Target, a uracil-DNA glycosylase family protein from Eubacteriales: MKLHFFLPYLMDEIQLIAPKMIVTLGNVPLKAVSGDNSMNIGDVHGKPYTLTDGRILFPLYHPAAIIYNRALTQVYQEDLVTLKDFFGTL

Starting design, a 91-residue minibinder: DLKDLEELGATIFVGEKGKIVYIRQRGKLKRYEVISEEDAEKVAKEVVENLRKEALKKIEKGDEEKIKMFEKILKLLEKYLIKILIALKNN

The two are predicted to dock like this:
Amino acid sequence: MKLHFFLPYLMDEIQLIAPKMIVTLGNVPLKAVSGDNSMNIGDVHGKPYTLTDGRILFPLYHPAAIIYNRALTQVYQEDLVTLKDFFGTL
Amino acid sequence: DLKDLEELGATIFVGEKGKIVYIRQRGKLKRYEVISEEDAEKVAKEVVENLRKEALKKIEKGDEEKIKMFEKILKLLEKYLIKILIALKNN
């Protein structure tokens, strides 16, 4: 409910900011920025995506995800390396 | 099991104009100008501290292994955010 109500203002913010890249931490901001509720952090983390308006989205897990799944520790580290390397190509 | 961890978070908007970053966190949108390494450190620490505050409310007191792992990941995130933000001042 609150996320749905907030979404129109987020799109206005993105348009005004005109960012080169958007990094999301967690599943909630991922869905809000992408506008795609079917996107799930488990499927899309650690990779760049081009949004319909041409902007780049790079989703990351919320760091607290490690609390409940220790296997994500290495994944998170690898994703951070990928993000840094990808940013260097922009 | 990941649902509770995903309620909040952060969105980092990396500006086209180089030194400007916007961060949406805890319902607020803040604009930062990153001119120095100190600026990058300050921004990264603020992002990490807000994430720490959110998650520590959900971690059971006395679960030292989970706390230790979480702090390690926050430290990694802070390190890489600093690196990225420093690279921005060169755009």

In the starting model, binder strand 1 paired through its backbone with target residues Lys20 to Leu25, and binder Phe13 lay against target Ile14, Ile17, Pro19 and Ile22. Binder helix 3 crossed a largely hydrophobic, helical surface running from target Pro63 to Phe87.

All structures and effects described here came from computational prediction, not from measurement. Each mutant was built on and compared with the reference, the best design up to that point, and its replacements were kept only if it became the new reference. Residues belong to the binder unless assigned to the target.

## Mutant 1

E6P, L76E and N91Y altered helix 1, helix 3 and the C-terminus. Glu6 had grazed target Val28, Leu76 had rested on target Gln77 and Leu80, and Asn91 had brushed target Lys20 and Phe87. The predicted binding was neither tighter nor looser. Tyr91 hydrogen-bonded to target Lys20 while Glu76 made weaker contact, changes that may have offset each other.

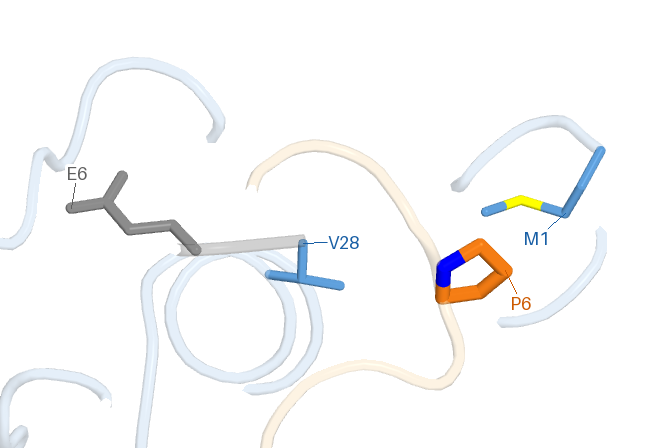
E6P near target Met1 and Val28, with the old binder laid onto the new pose (old side chain gray, new orange, target residues blue). Each close-up shows one of several predicted models, with close polar atoms joined by dashes; only those that persist from model to model count as bonds in the text.

## Mutant 2

T11Y and R24W replaced a strand 1 threonine with only glancing contacts and a strand 2 arginine that formed a salt bridge with target Glu13. The pair could be regarded as neutral for predicted binding. Tyr11 reached target Leu10, Pro29, Ala32 and Val33, and Trp24 met target Tyr9, Leu10 and Glu13. This aromatic packing perhaps compensated for the lost salt bridge and some lost contacts elsewhere.

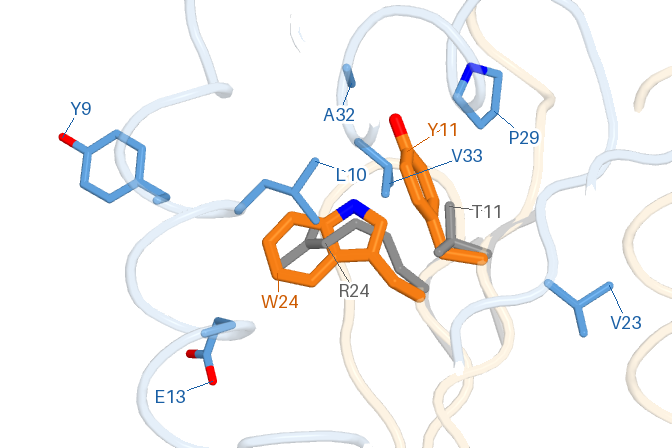
T11Y and R24W among target Tyr9, Leu10, Glu13, Pro29 and Val33.

## Mutant 3

L8R in helix 1 and E54R in helix 2 replaced residues that had skimmed the target, Leu8 at its Leu25 and Pro29, and Glu54 at its His62. The computed stability of the complex was essentially unchanged. Arg8 remained marginal and Arg54 found no steady partner, suggesting that both lay too far out for charge to matter.

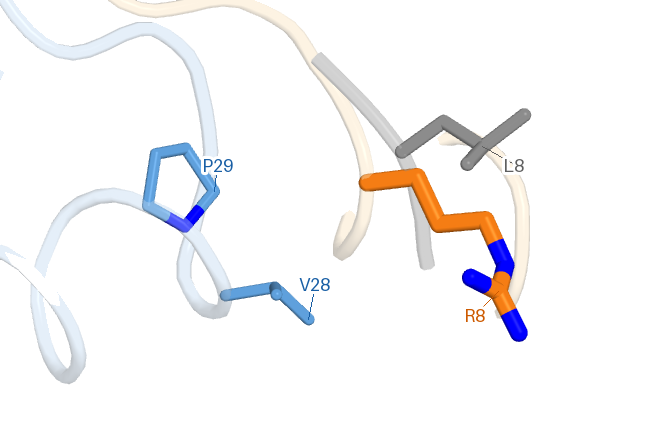
L8R beside target Val28 and Pro29.

## Mutant 4

E7G, G9N and L77M changed helix 1, the following loop and helix 3. Glu7 had lightly touched target Val28, Gly9 target Leu25 and His62, and Leu77 target Leu25, Pro63, Tyr76 and Leu80. The mutant performed worse than the reference in the prediction. Asn9 met target Pro29 and Met77 settled against target Leu25 and Pro63, although Leu74 left that proline. The contacts did not clearly explain the decline.

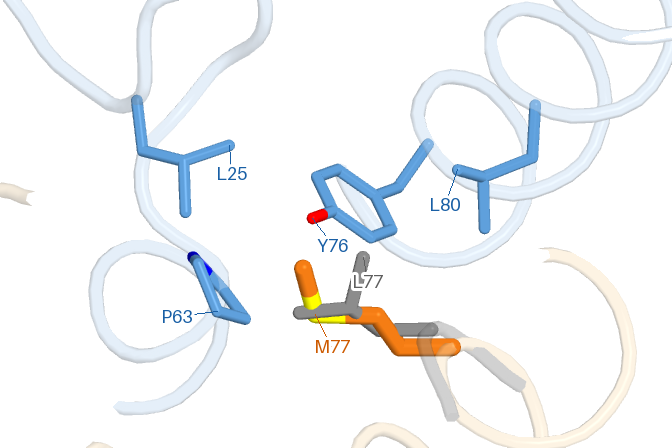
L77M with target Leu25, Pro63, Tyr76 and Leu80.

## Mutant 5

I12H replaced a strand 1 residue whose backbone paired with target Val23, and Y80G removed a helix 3 ring lying on target Leu80, Val81 and Lys84. Modeling suggested that the binder lost affinity. His12 had no steady contact, Ala10 lost its pairing with target Leu25, and Gly80 offered almost no surface. A polar residue may have unsettled the strand, though glycine could also have weakened the helix.

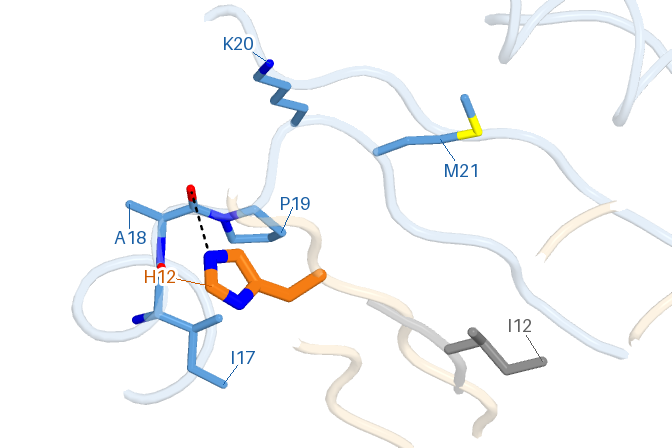
I12H with target Ile17 to Met21, the old binder laid onto the new pose.

## Mutant 6

K66E, M69L and I73F all fell in helix 3. Lys66 had contacted target Ile67, Met69 target Ile66 and Arg70, and Ile73 target Pro63, Ile66, Thr73 and Tyr76. They made for a binder of about the same predicted strength. Glu66 formed a salt bridge with target Arg70, probably too exposed to add much, while Leu69 and Phe73 kept their predecessors' partners.

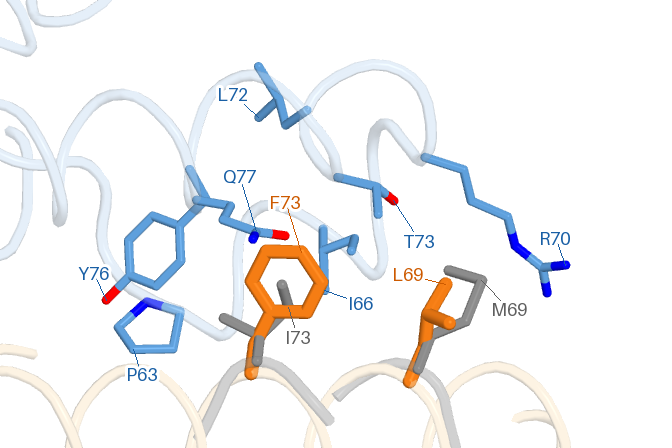
I73F and M69L with target Pro63, Ile66, Arg70, Thr73 and Tyr76.

## Mutant 7

L2V, Y22F and L76V each trimmed a side chain. Leu2 in helix 1 had lacked steady contact, Tyr22 in strand 2 had touched target Ile17, and Leu76 target Gln77 and Leu80. The mutant was expected to bind about as tightly as the reference. Val2 reached target Tyr68, Val76 loosened its contacts, and Phe22 stayed on target Ile17, apparently without needing the hydroxyl.

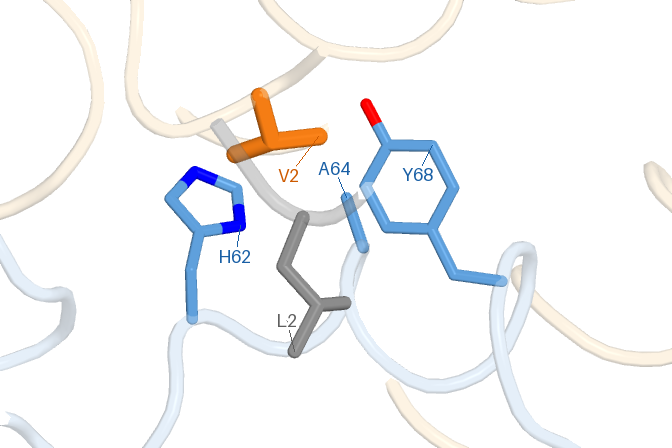
L2V near target His62, Ala64 and Tyr68, the old binder laid onto the new pose.

## Mutant 8

K66R, Y80M and I84V lay along helix 3, where Lys66 had met target Ile67, Tyr80 target Leu80, Val81 and Lys84, and Ile84 target Leu83, Lys84 and Phe87. The set counted as neutral for modeled binding. Arg66 hydrogen-bonded to the backbone of target Ile67. Met80 and Val84 touched less of the target but presumably preserved enough hydrophobic cover.

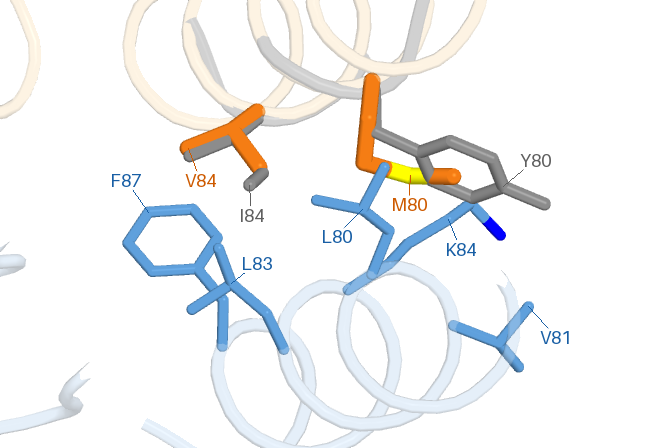
Y80M and I84V with target Leu80, Val81, Leu83, Lys84 and Phe87.

## Mutant 9

A10G and A87L replaced two alanines. Ala10 in strand 1 had met target Leu25 through both backbone and side chain, and Ala87 in helix 3 had touched target Phe87. The outcome was a predicted stabilization of the complex, and this mutant became the reference. Gly10 kept the backbone pairing, Leu87 stayed against target Phe87, and Leu2 and Leu51 gained target Ala64 and Leu25, respectively. A small repositioning may have helped, but neither replacement could be credited alone.

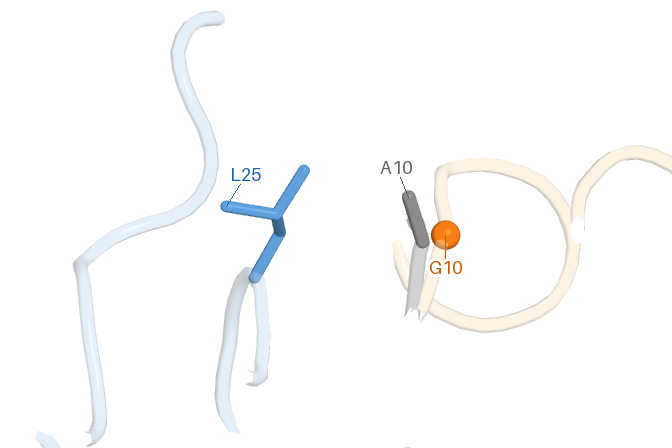
A10G beside target Leu25.

## Mutant 10

G10I, F13Y and I73Y came next. Gly10 had paired with target Leu25, Phe13 had lain on target Ile14, Ile17, Pro19 and Ile22, and Ile73 on target Pro63, Ile66, Thr73 and Tyr76. The mutant outperformed the reference in the prediction and took its place.

Ile10 added side-chain packing against target Leu25, and Tyr13 kept its hydrophobic neighbors while hydrogen-bonding to target Glu13. Tyr73 moved to target Ala64, Ile67 and Tyr68, forming a hydrogen bond with the last. Helix 3 now sat differently, with Leu76, Leu77 and Tyr80 gathered around target Pro63. Any of these changes could have contributed.

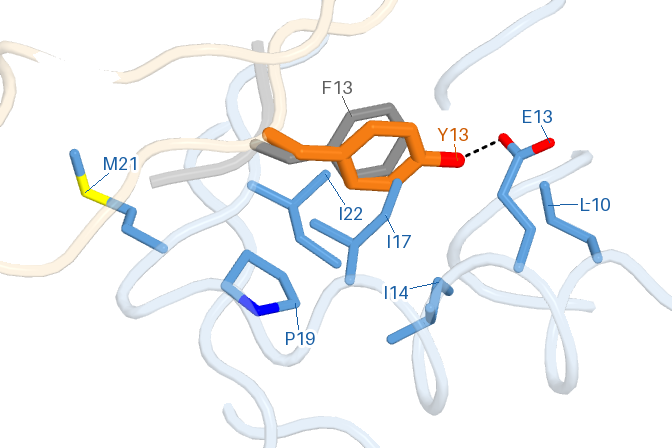
F13Y with target Glu13, Ile14, Ile17, Pro19 and Ile22.

## Mutant 11

L2V, L5P and Y73M changed residues around one target helix. Leu2 had touched target Tyr68, Leu5 target His62, Ala64 and Ala65, and Tyr73 target Ala64, Ile67 and Tyr68. Modeling indicated a loss of affinity. Val2 and Pro5 had no steady contacts, and Met73 fell back to the site once held by Ile73. The tyrosine may therefore have anchored the newer arrangement.

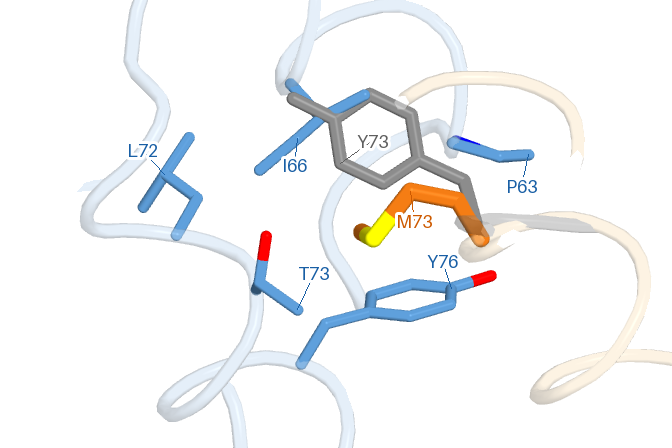
Y73M with target Pro63, Ile66, Thr73 and Tyr76, the old binder laid onto the new pose.

## Mutant 12

L5P was combined with R26N and L77I. Leu5 had lain on target His62, Ala64 and Ala65, loop residue Arg26 had lacked a steady partner, and Leu77 had touched target His62 and Pro63. The result was a binder of unchanged predicted strength. Pro5 contacted target Ala64 and Tyr68 and formed a backbone hydrogen bond to target His62, which Ile77 still touched. Proline was thus tolerated here, pointing toward Y73M in the previous decline.

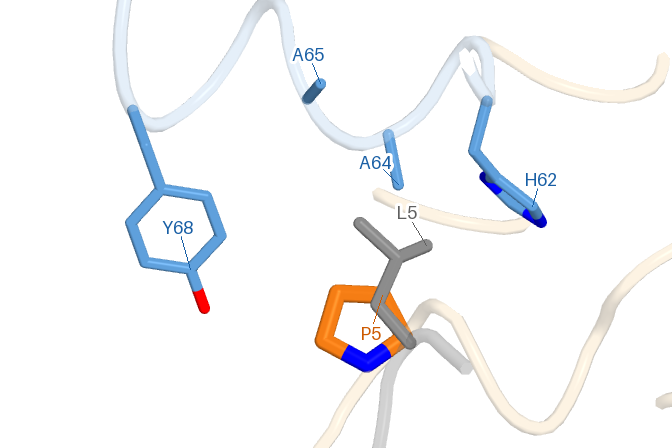
L5P with target His62, Ala64, Ala65 and Tyr68.

## Mutant 13

L2Y and I12F introduced rings where Leu2 had touched target Tyr68 and Ile12 had paired with target Val23. The predicted binding was far looser. Tyr2 only grazed target Ala64, whereas Phe12 kept the pairing and added contacts with target Val23 and Leu25. Because Leu2 had lost its contact in mutant 12 without penalty, a poor fit of Phe12 seemed the likelier cause, though the contacts did not show it.

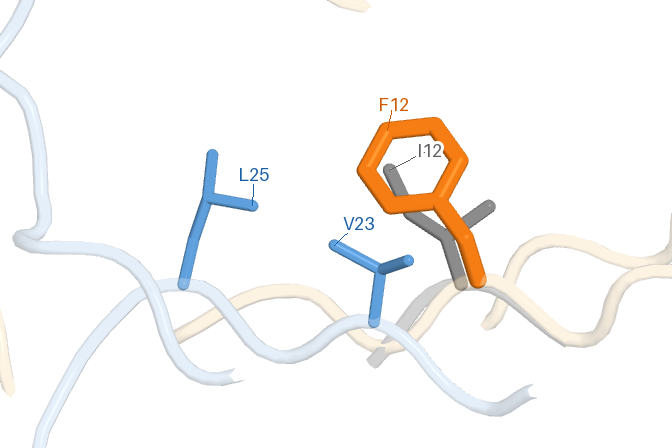
I12F with target Val23 and Leu25.

## Mutant 14

L5P was paired with G15D. Leu5 had contacted target His62, Ala64 and Ala65, and Gly15, in the loop after strand 1, had brushed target Lys20 and Phe87. The pair amounted to a neutral change in predicted binding. Asp15 remained peripheral, and Pro5 kept only target Ala64. Glu6 gained target Gly26 and Asn27, as in mutant 12, which perhaps compensated.

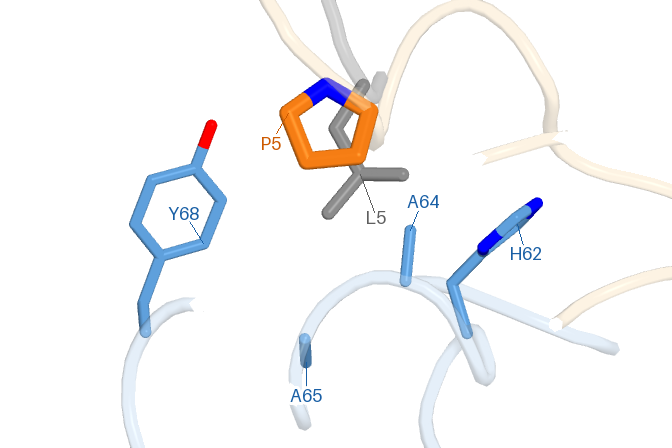
L5P near target His62, Ala64, Ala65 and Tyr68.

## Mutant 15

E16W replaced a loop glutamate that formed a salt bridge with target Lys20, and L88F enlarged a helix 3 residue touching target Phe87. The complex was computed to be about as stable as before. Trp16 traded the salt bridge for hydrogen bonds with target Ala18 and Lys20, and Phe88 extended to target Met21 and Leu83. This edge apparently accommodated bulk without rewarding it.

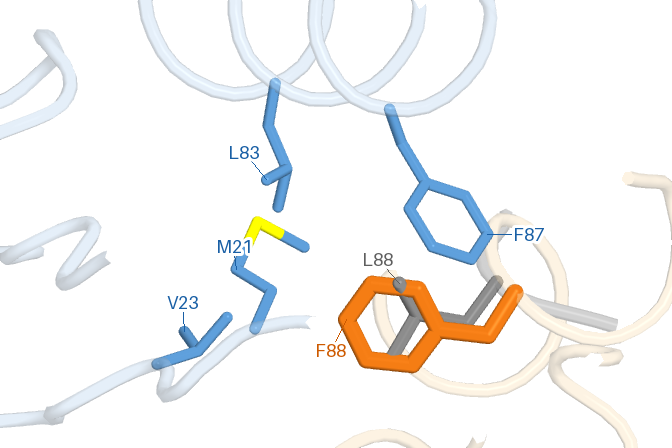
L88F with target Met21, Val23, Leu83 and Phe87.

## Mutant 16

T11D and Y80Q replaced Thr11, which had skimmed target residues including Val23 and Pro29, and Tyr80, which had covered target Pro63, Ile66 and Tyr76. The mutant performed on par with the reference in the model. Asp11 stayed marginal and Gln80 retained target Pro63 and Tyr76. Tyr13 lost its hydrogen bond to target Glu13, suggesting that this bond was dispensable.

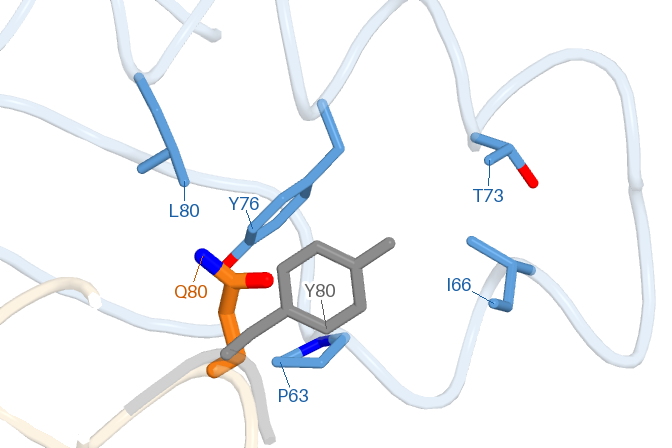
Y80Q with target Pro63, Ile66, Thr73, Tyr76 and Leu80.

## Mutant 17

I10V, G15A and L87A were made together. Ile10 had paired with and lain against target Leu25, Gly15 had brushed target Lys20 and Phe87, and Leu87 had touched target Leu80, Leu83 and Lys84. Modeling suggested that affinity was retained. Val10 preserved both kinds of contact, while Ala87 kept only target Lys84. Bulk at position 87 therefore seemed unnecessary in this arrangement.

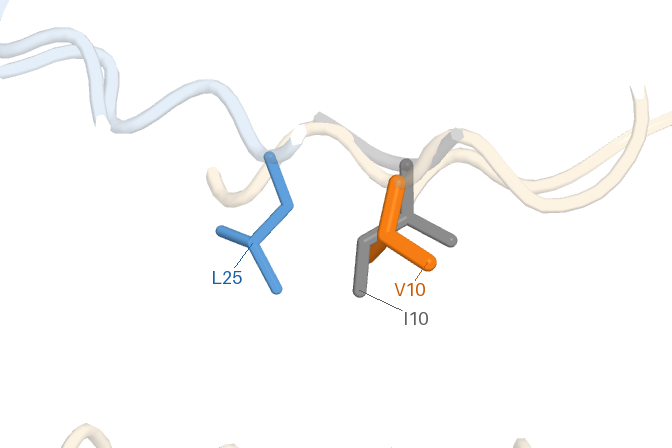
I10V beside target Leu25.

## Mutant 18

L5I and Y73I replaced Leu5, next to target His62, Ala64 and Ala65, and Tyr73, which had touched target Ala64 and Ile67 and hydrogen-bonded to target Tyr68. They made for a worse predicted binder. Ile5 only grazed target His62, and Ile73 returned to its original site. As with Met73, losing the tyrosine plausibly undid the helix 3 arrangement, although L5I may have contributed.

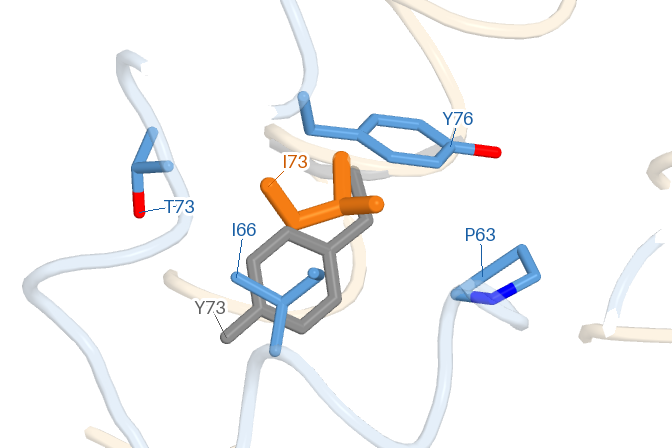
Y73I with target Pro63, Ile66, Thr73 and Tyr76, the old binder laid onto the new pose.

## Mutant 19

I12A and Y13V shrank strand 1 residues, and L76W enlarged one in helix 3. Ile12 had paired with target Val23, Tyr13 had spanned target Glu13, Ile14, Ile17, Pro19 and Ile22, and Leu76 had touched target Pro63, Ala64 and Ile67. The predicted binding was much weaker. Ala12 kept the pairing, but Val13 reached only target Ile17 and Pro19, and Trp76 shifted to target Ile66 and Tyr76. Lost packing around the strand was a plausible cause, though not separable from the tryptophan's effect.

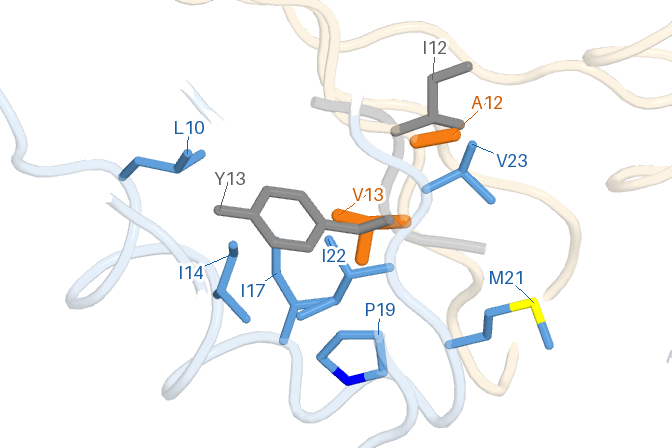
Y13V and I12A with target Ile14, Ile17, Pro19, Ile22 and Val23.

## Final design and target preferences

The best design was mutant 10, which carried A10I, F13Y, I73Y and A87L relative to the start. It was predicted to bind far better than the starting design, with a confidently modeled interface.

Final sequence: DLKDLEELGITIYVGEKGKIVYIRQRGKLKRYEVISEEDAEKVAKEVVENLRKEALKKIEKGDEEKIKMFEKYLKLLEKYLIKILILLKNN

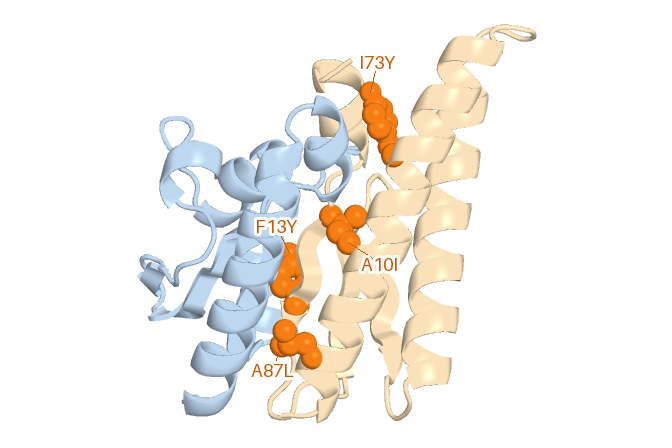
The final complex, with the target pale blue, the binder pale orange and side chains that differ from the start as orange spheres.

The predictions favored a strand paired through binder positions 10, 12 and 14 with the target's Lys20 to Leu25 edge. Isoleucine or valine suited position 10, and an aromatic ring at 13 covered the patch around target Ile14, Ile17 and Ile22. Isoleucine appeared best kept at 12, since every mutant with histidine, phenylalanine or alanine there did worse, although each carried other replacements.

On helix 3, the models favored tyrosine at 73 against target Tyr68, followed by largely hydrophobic side chains at 76, 77, 80, 84 and 88 along the surface from target Pro63 to Phe87. Positions 5, 11, 15, 16 and 87 were comparatively permissive, and extra peripheral charges or rings brought no net predicted gain. The changes to avoid, on these predictions, were replacing Ile12, shrinking the ring at 13 and exchanging Tyr73 for an aliphatic residue.